# Fitting a nanobody to a fungal peptidyl-tRNA hydrolase

The site on this fungal peptidyl-tRNA hydrolase poses a mixed chemical problem. Its helices, strands and loops present charged side chains, hydrophobic patches and backbone groups, and a binder must repay the cost of stripping water from each. Here a 125-residue nanobody is varied by single replacements, and each candidate is compared with the parent sequence, meaning the best design so far. The structures and all effects on binding come from computation, not from experiment.

Target sequence: MTLTSSPAPQTESLTTDTKPTALLSPPTTEQMPLTMFVVIRKDLAKTLSWPAGSVITQACHATAAVLHLNKDNPDVQQYLKDWKGMTKVSYEVKNETALRAVADKLTDKNIPYHMWVEQPENIITCLATVPIRKDSAGDAFKKCSLYR

Starting nanobody: QVQLVETGGGLVQTGGSLRLSCKASGRTFSKLSMGWFRQAPGKERDFVAKISHDGGSTTYADSVKGRFTISRDNASNMVYLLMNNLKPEDTAVYYCAAEEGISTSPYLEEAYNYWGQGTQVTVSS

Predicted structure:
Amino acid sequence: MTLTSSPAPQTESLTTDTKPTALLSPPTTEQMPLTMFVVIRKDLAKTLSWPAGSVITQACHATAAVLHLNKDNPDVQQYLKDWKGMTKVSYEVKNETALRAVADKLTDKNIPYHMWVEQPENIITCLATVPIRKDSAGDAFKKCSLYR
Amino acid sequence: QVQLVETGGGLVQTGGSLRLSCKASGRTFSKLSMGWFRQAPGKERDFVAKISHDGGSTTYADSVKGRFTISRDNASNMVYLLMNNLKPEDTAVYYCAAEEGISTSPYLEEAYNYWGQGTQVTVSS
Repeated sequence: MTLTSSPAPQTESLTTDTKPTALLSPPTTEQMPLTMFVVIRKDLAKTLSWPAGSVITQACHATAAVLHLNKDNPDVQQYLKDWKGMTKVSYEVKNETALRAVADKLTDKNIPYHMWVEQPENIITCLATVPIRKDSAGDAFKKCSLYR
Repeated sequence: QVQLVETGGGLVQTGGSLRLSCKASGRTFSKLSMGWFRQAPGKERDFVAKISHDGGSTTYADSVKGRFTISRDNASNMVYLLMNNLKPEDTAVYYCAAEEGISTSPYLEEAYNYWGQGTQVTVSS
């Protein structure tokens, strides 16, 4: 009987830095890691019957666009310099209204993001933020679920 | 969907002034960043000015700094471009544009999701 299949320790806190004297501890940065947040309308697949490839492409569009449109942003530059460790989170929201609610929160917090408008349908499908540290987003993603 | 309509273009003498207006149709105007672009005959469309959704940040092309002022009135869904000390090289079709989102590269026209049809400004010698 195999008693433990424990993965690597998962209790790394986002609190307190550990200086070099804690070599067995998870690495500590001065801030949370830079992450791009992507928010996708679930009704593209669920209601409009878009194939998975088309939905995935919306996220590709939004992420490429926001990086291009913000290429002088130091966090974008650092994120791309460290591309082997780049992190994204893909959220889903129910529909356009829910997507705009997330966008409104990002706008009010002055967090750079891009809303992709897909042609020829002329609808918003997806938004993507520049790389940010999640704590800077406050409650912007509180009502989002991971995209399934 | 956002629709944009520019007005206020016309013929003006060198050194004169003109104010362009752009009326936005849509209930999300106060969440949109707004910009002005222009296209002179035979040239590519160039950035002129951008104003953030709340009016707290403005950016201008170097060629118009100190002469042009962008402003907005979110109560009336209007954005304006006040153009002072006009020069013949300011002759162009001026376009109002709107961005769904926030970006730090205002000169890139591809950041803007919605465009007006343009209004002609002609500056005579």

Numbering runs sequentially along each chain and follows no antibody scheme.

## Polar contacts of CDR3 and CDR1

What does glutamine in place of the binder's Asn113 do? This CDR3 asparagine hydrogen-bonds to the backbone of the target's Met115 and rests against Val117 on the same strand. Predicted affinity rises, and the candidate becomes the parent sequence. Glutamine keeps the same partners, so its extra methylene may simply let the amide reach them more comfortably.

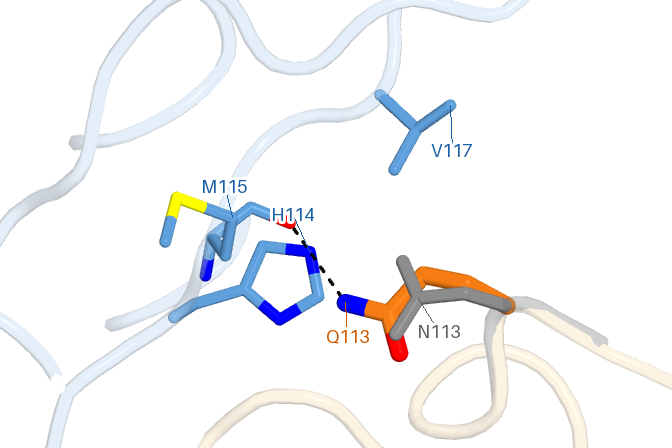
Glutamine in place of binder Asn113 near target His114, Met115 and Val117, with the old side chain gray, the new one orange and target residues blue. Here and below, any dashes link polar atoms that lie close in one sampled model; the description keeps to bonds found in a majority of the models.

How does aspartate fare in place of the binder's Thr104, a CDR3 residue that hydrogen-bonds to the target's Asn70 through both backbone and side chain? Computed binding goes up sharply, and the replacement is carried forward. Only the backbone bond remains, so the contacts do not explain the gain. Aspartate often stabilizes turns and might favor the loop's bound shape.

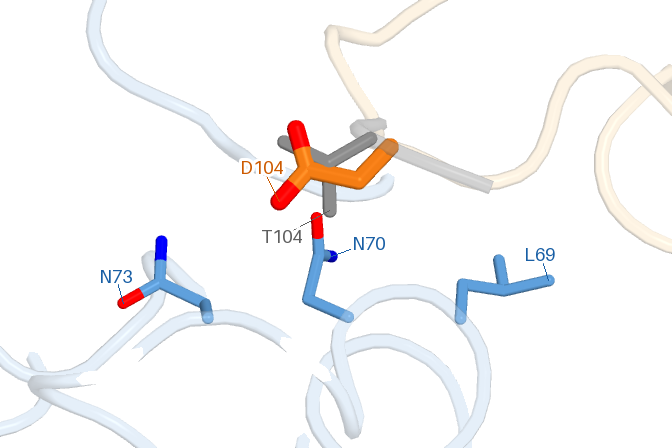
Aspartate in place of binder Thr104, with target Leu69, Asn70 and Asn73.

In CDR1, the binder's Lys31 lies against the target's Asp104 and forms a salt bridge with Asp108 on the same helix. What follows from arginine in its place? The candidate ranks far worse and is set aside. Arginine makes its salt bridge with the target's Asp104 and leaves Asp108 behind, which suggests that the position of the charge matters as well as its sign.

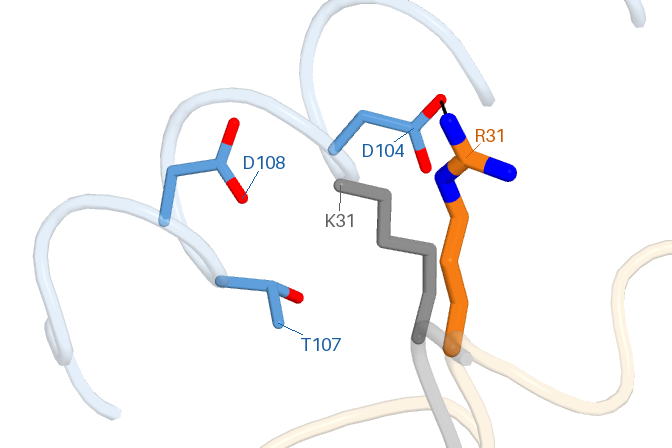
Arginine in place of binder Lys31, with target Asp104, Thr107 and Asp108.

What about tyrosine in place of the binder's Asp104, whose backbone bonds to the target's Asn70? Predicted affinity is much lower, so aspartate stays. Tyrosine preserves that bond and adds packing against the target's Asn70 and Asn73. A large ring among polar amides is probably poor compensation for the small, charged side chain.

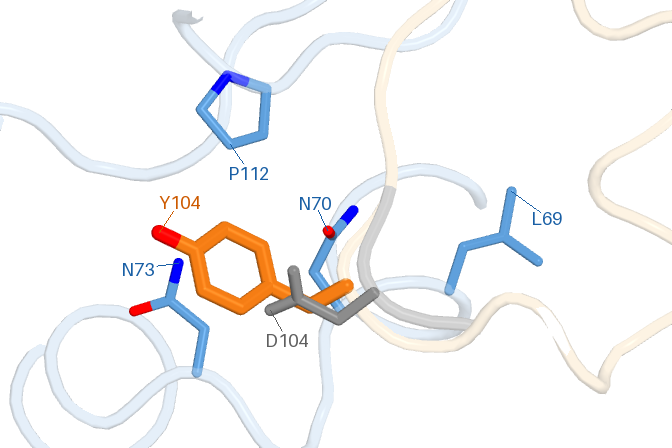
Tyrosine in place of binder Asp104, with target Leu69, Asn70, Asn73 and Pro112.

## CDR3 between a helix and a strand

The binder's Ala111 sits against the target's helical Leu69. What is the effect of valine in its place? Computed binding drops steeply, and the parent sequence stands. Valine still touches Leu69, but binder Glu100 loses its backbone bond to target Met115, and binder Glu110 its hydrogen bond to target His68. The branched side chain seems to push the loop out of position.

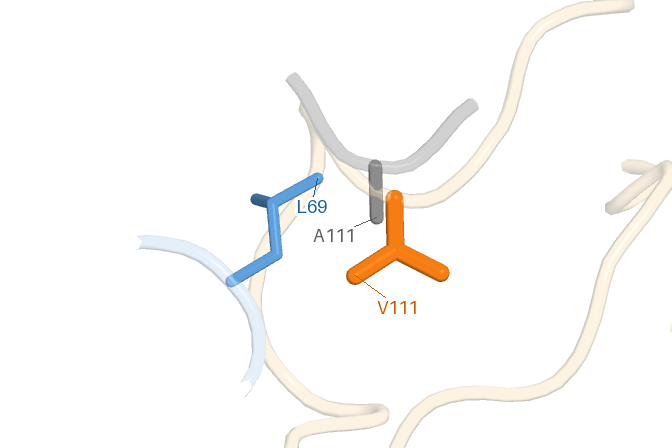
Valine in place of binder Ala111, with target Leu69.

How does the interface respond to tryptophan in place of the binder's Gln113, which bonds to the target's Met115 backbone and contacts Val117? This replacement is expected to hurt greatly and is dropped. The ring lies on the target's His114 and Val117, but neither it nor binder Glu100 bonds to the Met115 backbone. New hydrogen bonds, from binder Asp104 to target Asn73 and binder Tyr107 to target Asp72, suggest a shifted loop whose gains cannot cover its losses along the strand.

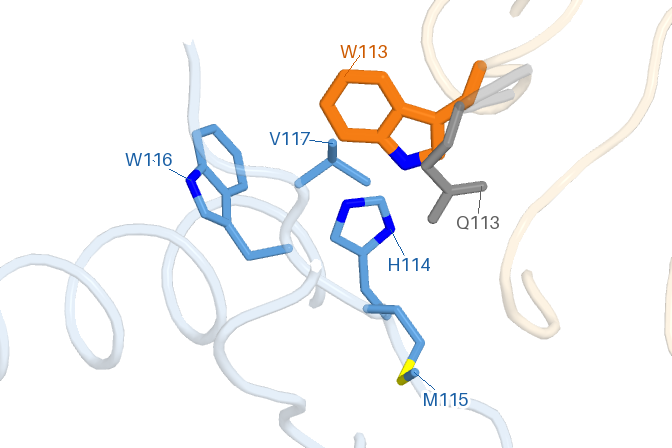
Tryptophan in place of binder Gln113, with target His114, Met115, Trp116 and Val117.

The binder's Ile102 nestles against the target's Thr107, Asn110, Ile111 and Pro112, and pairs backbone to backbone with its Tyr113. What happens with proline in its place? The candidate ranks far below the parent sequence, which is retained. No reliable bound arrangement emerges. Proline lacks a backbone NH and isoleucine's reach, so it plausibly disrupts both pairing and packing.

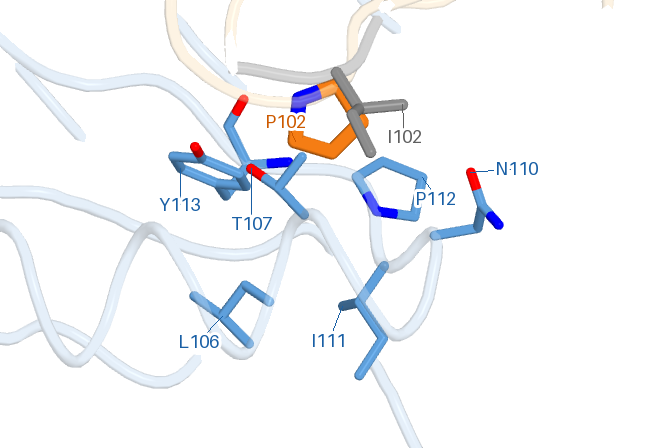
Proline in place of binder Ile102, overlaid on the parent's pose, with target Leu106, Thr107 and Asn110 through Tyr113.

Next door, the binder's Gly101 only grazes the target's Tyr113. What does proline in its place bring? Predicted affinity falls a long way, and glycine is kept. The model cannot place this candidate with confidence. Position 101 lies between the binder residues that pair with the target's strand, and a rigid ring may forbid the backbone angles they need.

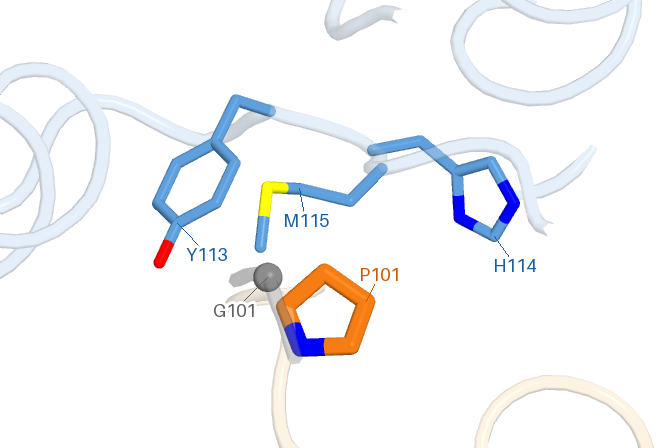
Proline in place of binder Gly101, with target Tyr113, His114 and Met115.

## Side chains facing the helices

What comes of serine in place of the binder's Lys31, which contacts the target's Asp104 and pairs with its Asp108? Computed binding goes down heavily, so lysine remains. Serine hydrogen-bonds to the target's Asp104, and binder Ile102 picks up contact with target Tyr113. Like arginine, however, serine gives up the salt bridge to Asp108, the likeliest common cause.

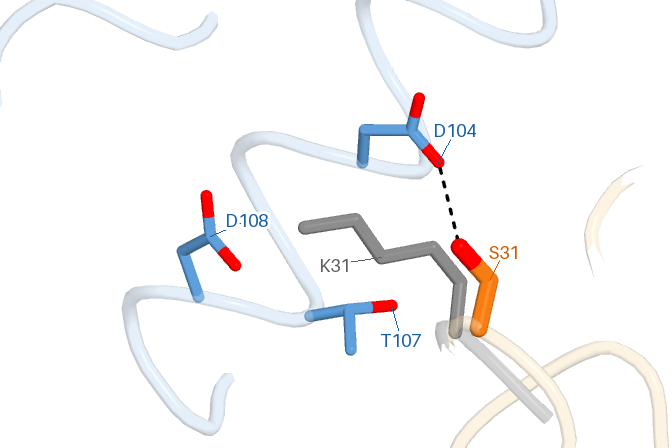
Serine in place of binder Lys31, with target Asp104, Thr107 and Asp108.

The binder's Ser103 in CDR3 just brushes the target's Leu69 and Asn70. How does asparagine in its place compare? Predicted affinity is lower, and the parent sequence is unchanged. The contacts stay equally faint and offer no explanation, though a larger side chain may fit this stretch of loop less easily.

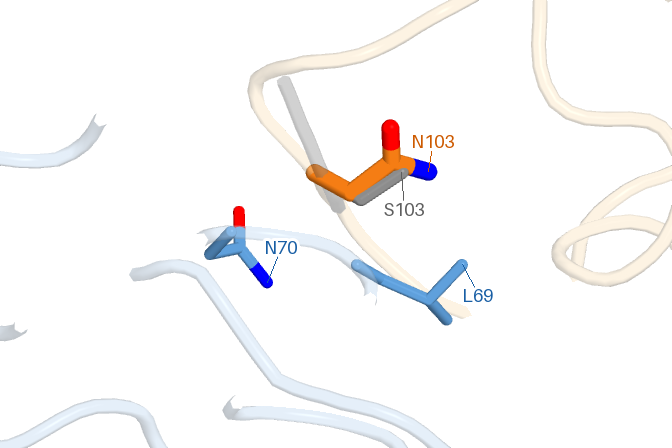
Asparagine in place of binder Ser103, with target Leu69 and Asn70.

Consider valine in place of the binder's Ile102, which packs against the target's Thr107 and Asn110 through Pro112 and bonds to its Tyr113 backbone. What is the result? The candidate ranks much worse and is discarded. Valine keeps the backbone bond and now leans on the target's Tyr113, but no longer reaches Asn110, while binder Glu100 loses its backbone bond to target Met115. Isoleucine's extra carbon apparently helps seat this whole segment.

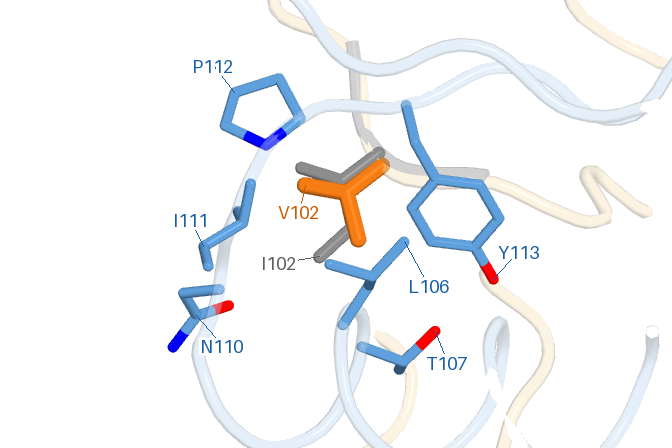
Valine in place of binder Ile102, with target Leu106, Thr107 and Asn110 through Tyr113.

What does aspartate do in place of the binder's Leu108, a CDR3 residue resting on the target's Leu69? It is expected to hurt, and leucine stays. Aspartate still contacts Leu69 and gains a hydrogen bond to the target's His68. That bond probably does not repay the cost of setting a carboxylate against a hydrophobic side chain.

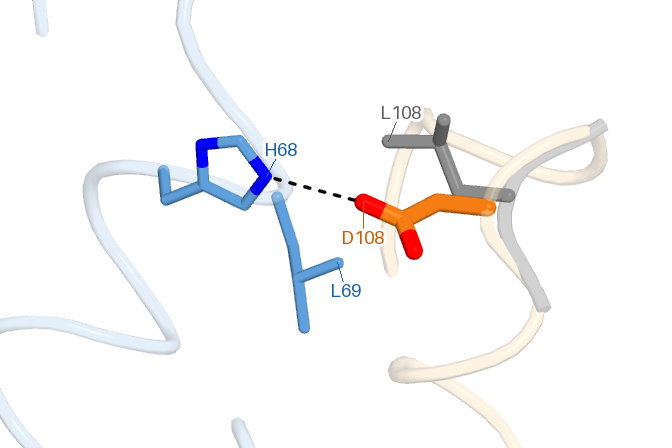
Aspartate in place of binder Leu108, with target His68 and Leu69.

The binder's Thr28 in CDR1 has no lasting contact with the target. Where does tyrosine in its place leave the design? Predicted affinity falls, and the replacement is not kept. The ring reaches the target's Arg100, so added contact alone does not account for the result. It might disturb that arginine, which forms a salt bridge with binder Glu100.

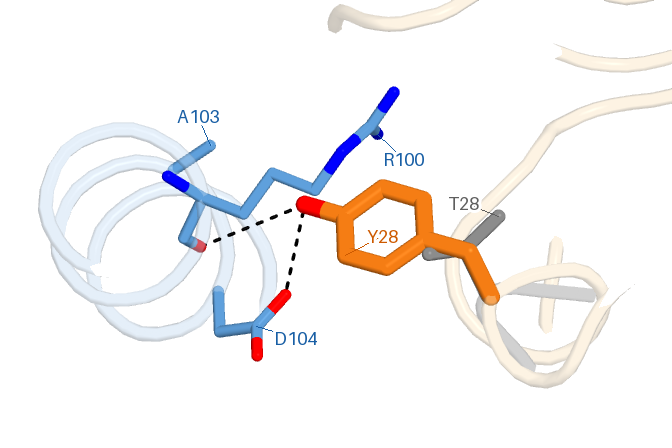
Tyrosine in place of binder Thr28, with target Arg100, Ala103 and Asp104.

## Along the CDR3 loop

The binder's Ser105 touches the target's Leu69 and hydrogen-bonds to its backbone. What changes with alanine in its place? Predicted affinity is higher, and this candidate becomes the parent sequence. Alanine gives up the bond but keeps the packing, and binder Tyr114 gains a hydrogen bond to target Arg100. A methyl group may suit the leucine better than a hydroxyl that must shed water, though the distant bond could also contribute.

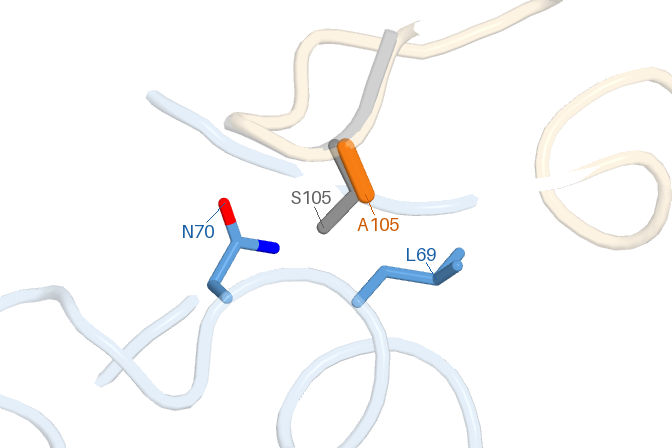
Alanine in place of binder Ser105, with target Leu69 and Asn70.

On this new parent sequence, how does proline fare in place of the binder's Ile102, which still contacts the target's Thr107 and Asn110 through Pro112 and pairs with its Tyr113? Computed binding again goes far down, and isoleucine is retained. Once more there is no dependable pose, consistent with a need for isoleucine's backbone and side chain in either setting.

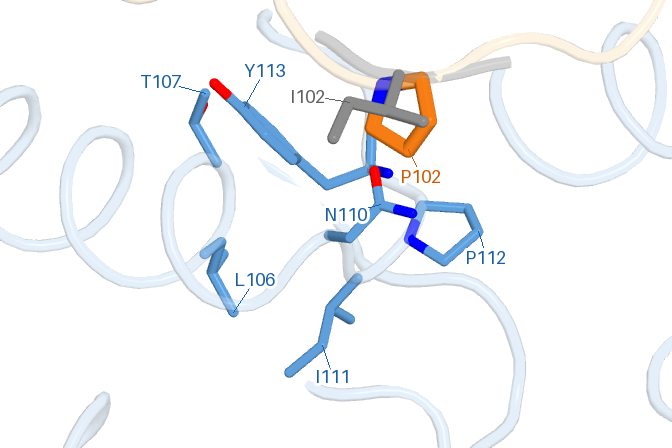
Proline in place of binder Ile102, overlaid on the Ala105 parent's pose, with target Leu106, Thr107 and Asn110 through Tyr113.

What about lysine in place of the binder's Ser103, which has only glancing contact with the target's Leu69 and Asn70? The candidate ranks far worse, so serine remains. The complex is too uncertain to read contacts from. Together with asparagine, the result suggests that room here is limited, and lysine's charge may add to the penalty.

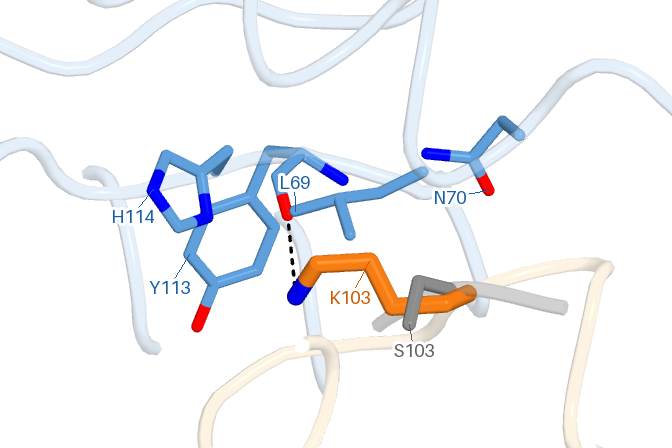
Lysine in place of binder Ser103, with target Leu69, Asn70, Tyr113 and His114.

What follows from proline in place of the binder's Leu108, which covers the target's Leu69? Predicted affinity falls steeply, and the candidate is set aside. Proline hardly reaches Leu69, and binder Ala105 loses it as well. Binder Ile102 parts from target Ile111 and binder Tyr114 loses its bond to target Arg100, although binder Asp104 gains one to target Asn73. Proline probably reshapes the loop besides removing leucine's hydrophobic contact.

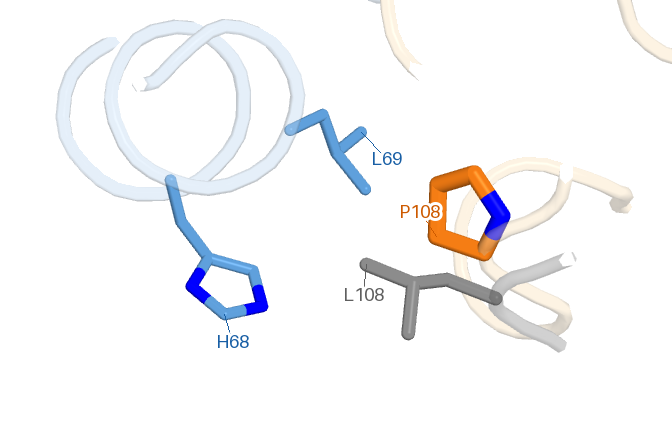
Proline in place of binder Leu108, with target His68 and Leu69.

The binder's Gln113 now lies against the target's His114 and Val117 while bonding to the Met115 backbone. What does tyrosine in its place do? It is expected to hurt badly, and glutamine stays. Tyrosine keeps the packing but trades the Met115 bond for one to the target's His114. Elsewhere, binder Asp104 and Tyr107 bond to target Asn73 and Asp72, as they do with tryptophan, and binder Ile102 moves from target Ile111 toward the target's Tyr113. The contact of binder Ala105 with target Leu69 and the bond from binder Tyr114 to target Arg100 both vanish. Either aromatic ring thus seems to displace the loop while forfeiting the amide's backbone bond.

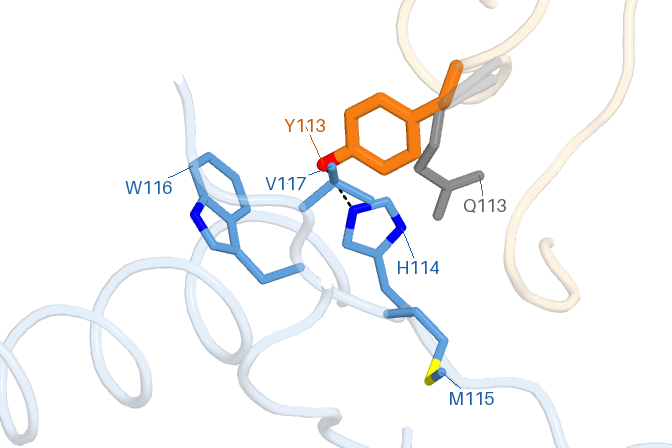
Tyrosine in place of binder Gln113, with target His114, Met115, Trp116 and Val117.

## What the target asks of a binder

The best design carries Asp104, Ala105 and Gln113. Its predicted affinity is far higher than that of the starting nanobody, and its interface is modelled with confidence.

Final nanobody: QVQLVETGGGLVQTGGSLRLSCKASGRTFSKLSMGWFRQAPGKERDFVAKISHDGGSTTYADSVKGRFTISRDNASNMVYLLMNNLKPEDTAVYYCAAEEGISDAPYLEEAYQYWGQGTQVTVSS

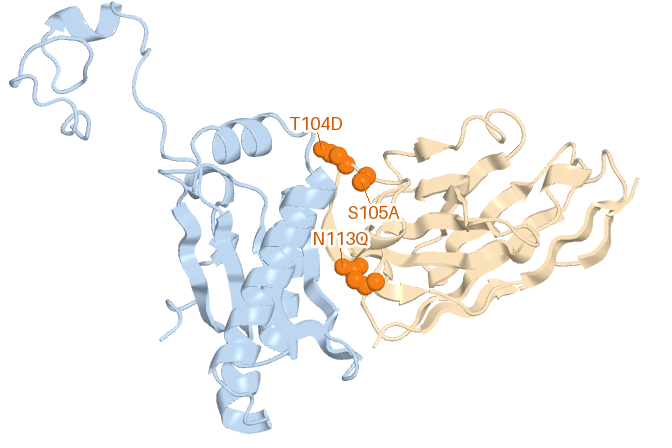
The final complex, with the target pale blue, the binder pale orange and the side chains that differ from the start as orange spheres.

The predictions favor a CDR3 that pairs with the target's strand, joining binder Glu100 to target Met115 and binder Ile102 to target Tyr113 through their backbones. They prefer flexible glycine between these residues, isoleucine's full reach at binder position 102, and glutamine's amide at binder position 113 to meet the Met115 backbone.

Around the target's Leu69, they favor nonpolar side chains of particular sizes: alanine at binder positions 105 and 111, and leucine at 108. Nearby, binder position 103 does best with small serine, and 104 with aspartate. On the charged helix, binder Lys31 is preferred for its salt bridge to target Asp108, while binder Arg27 and Glu100, neither of them varied, pair with target Asp104 and Arg100 respectively.

The predictions argue against proline at binder positions 101, 102 and 108, aromatic rings at 28, 104 and 113, extra bulk at 103 and 111, and a carboxylate at 108. They favor preserving the strand pairing, the cover over target Leu69 and the bridge to target Asp108 over adding contacts at their expense.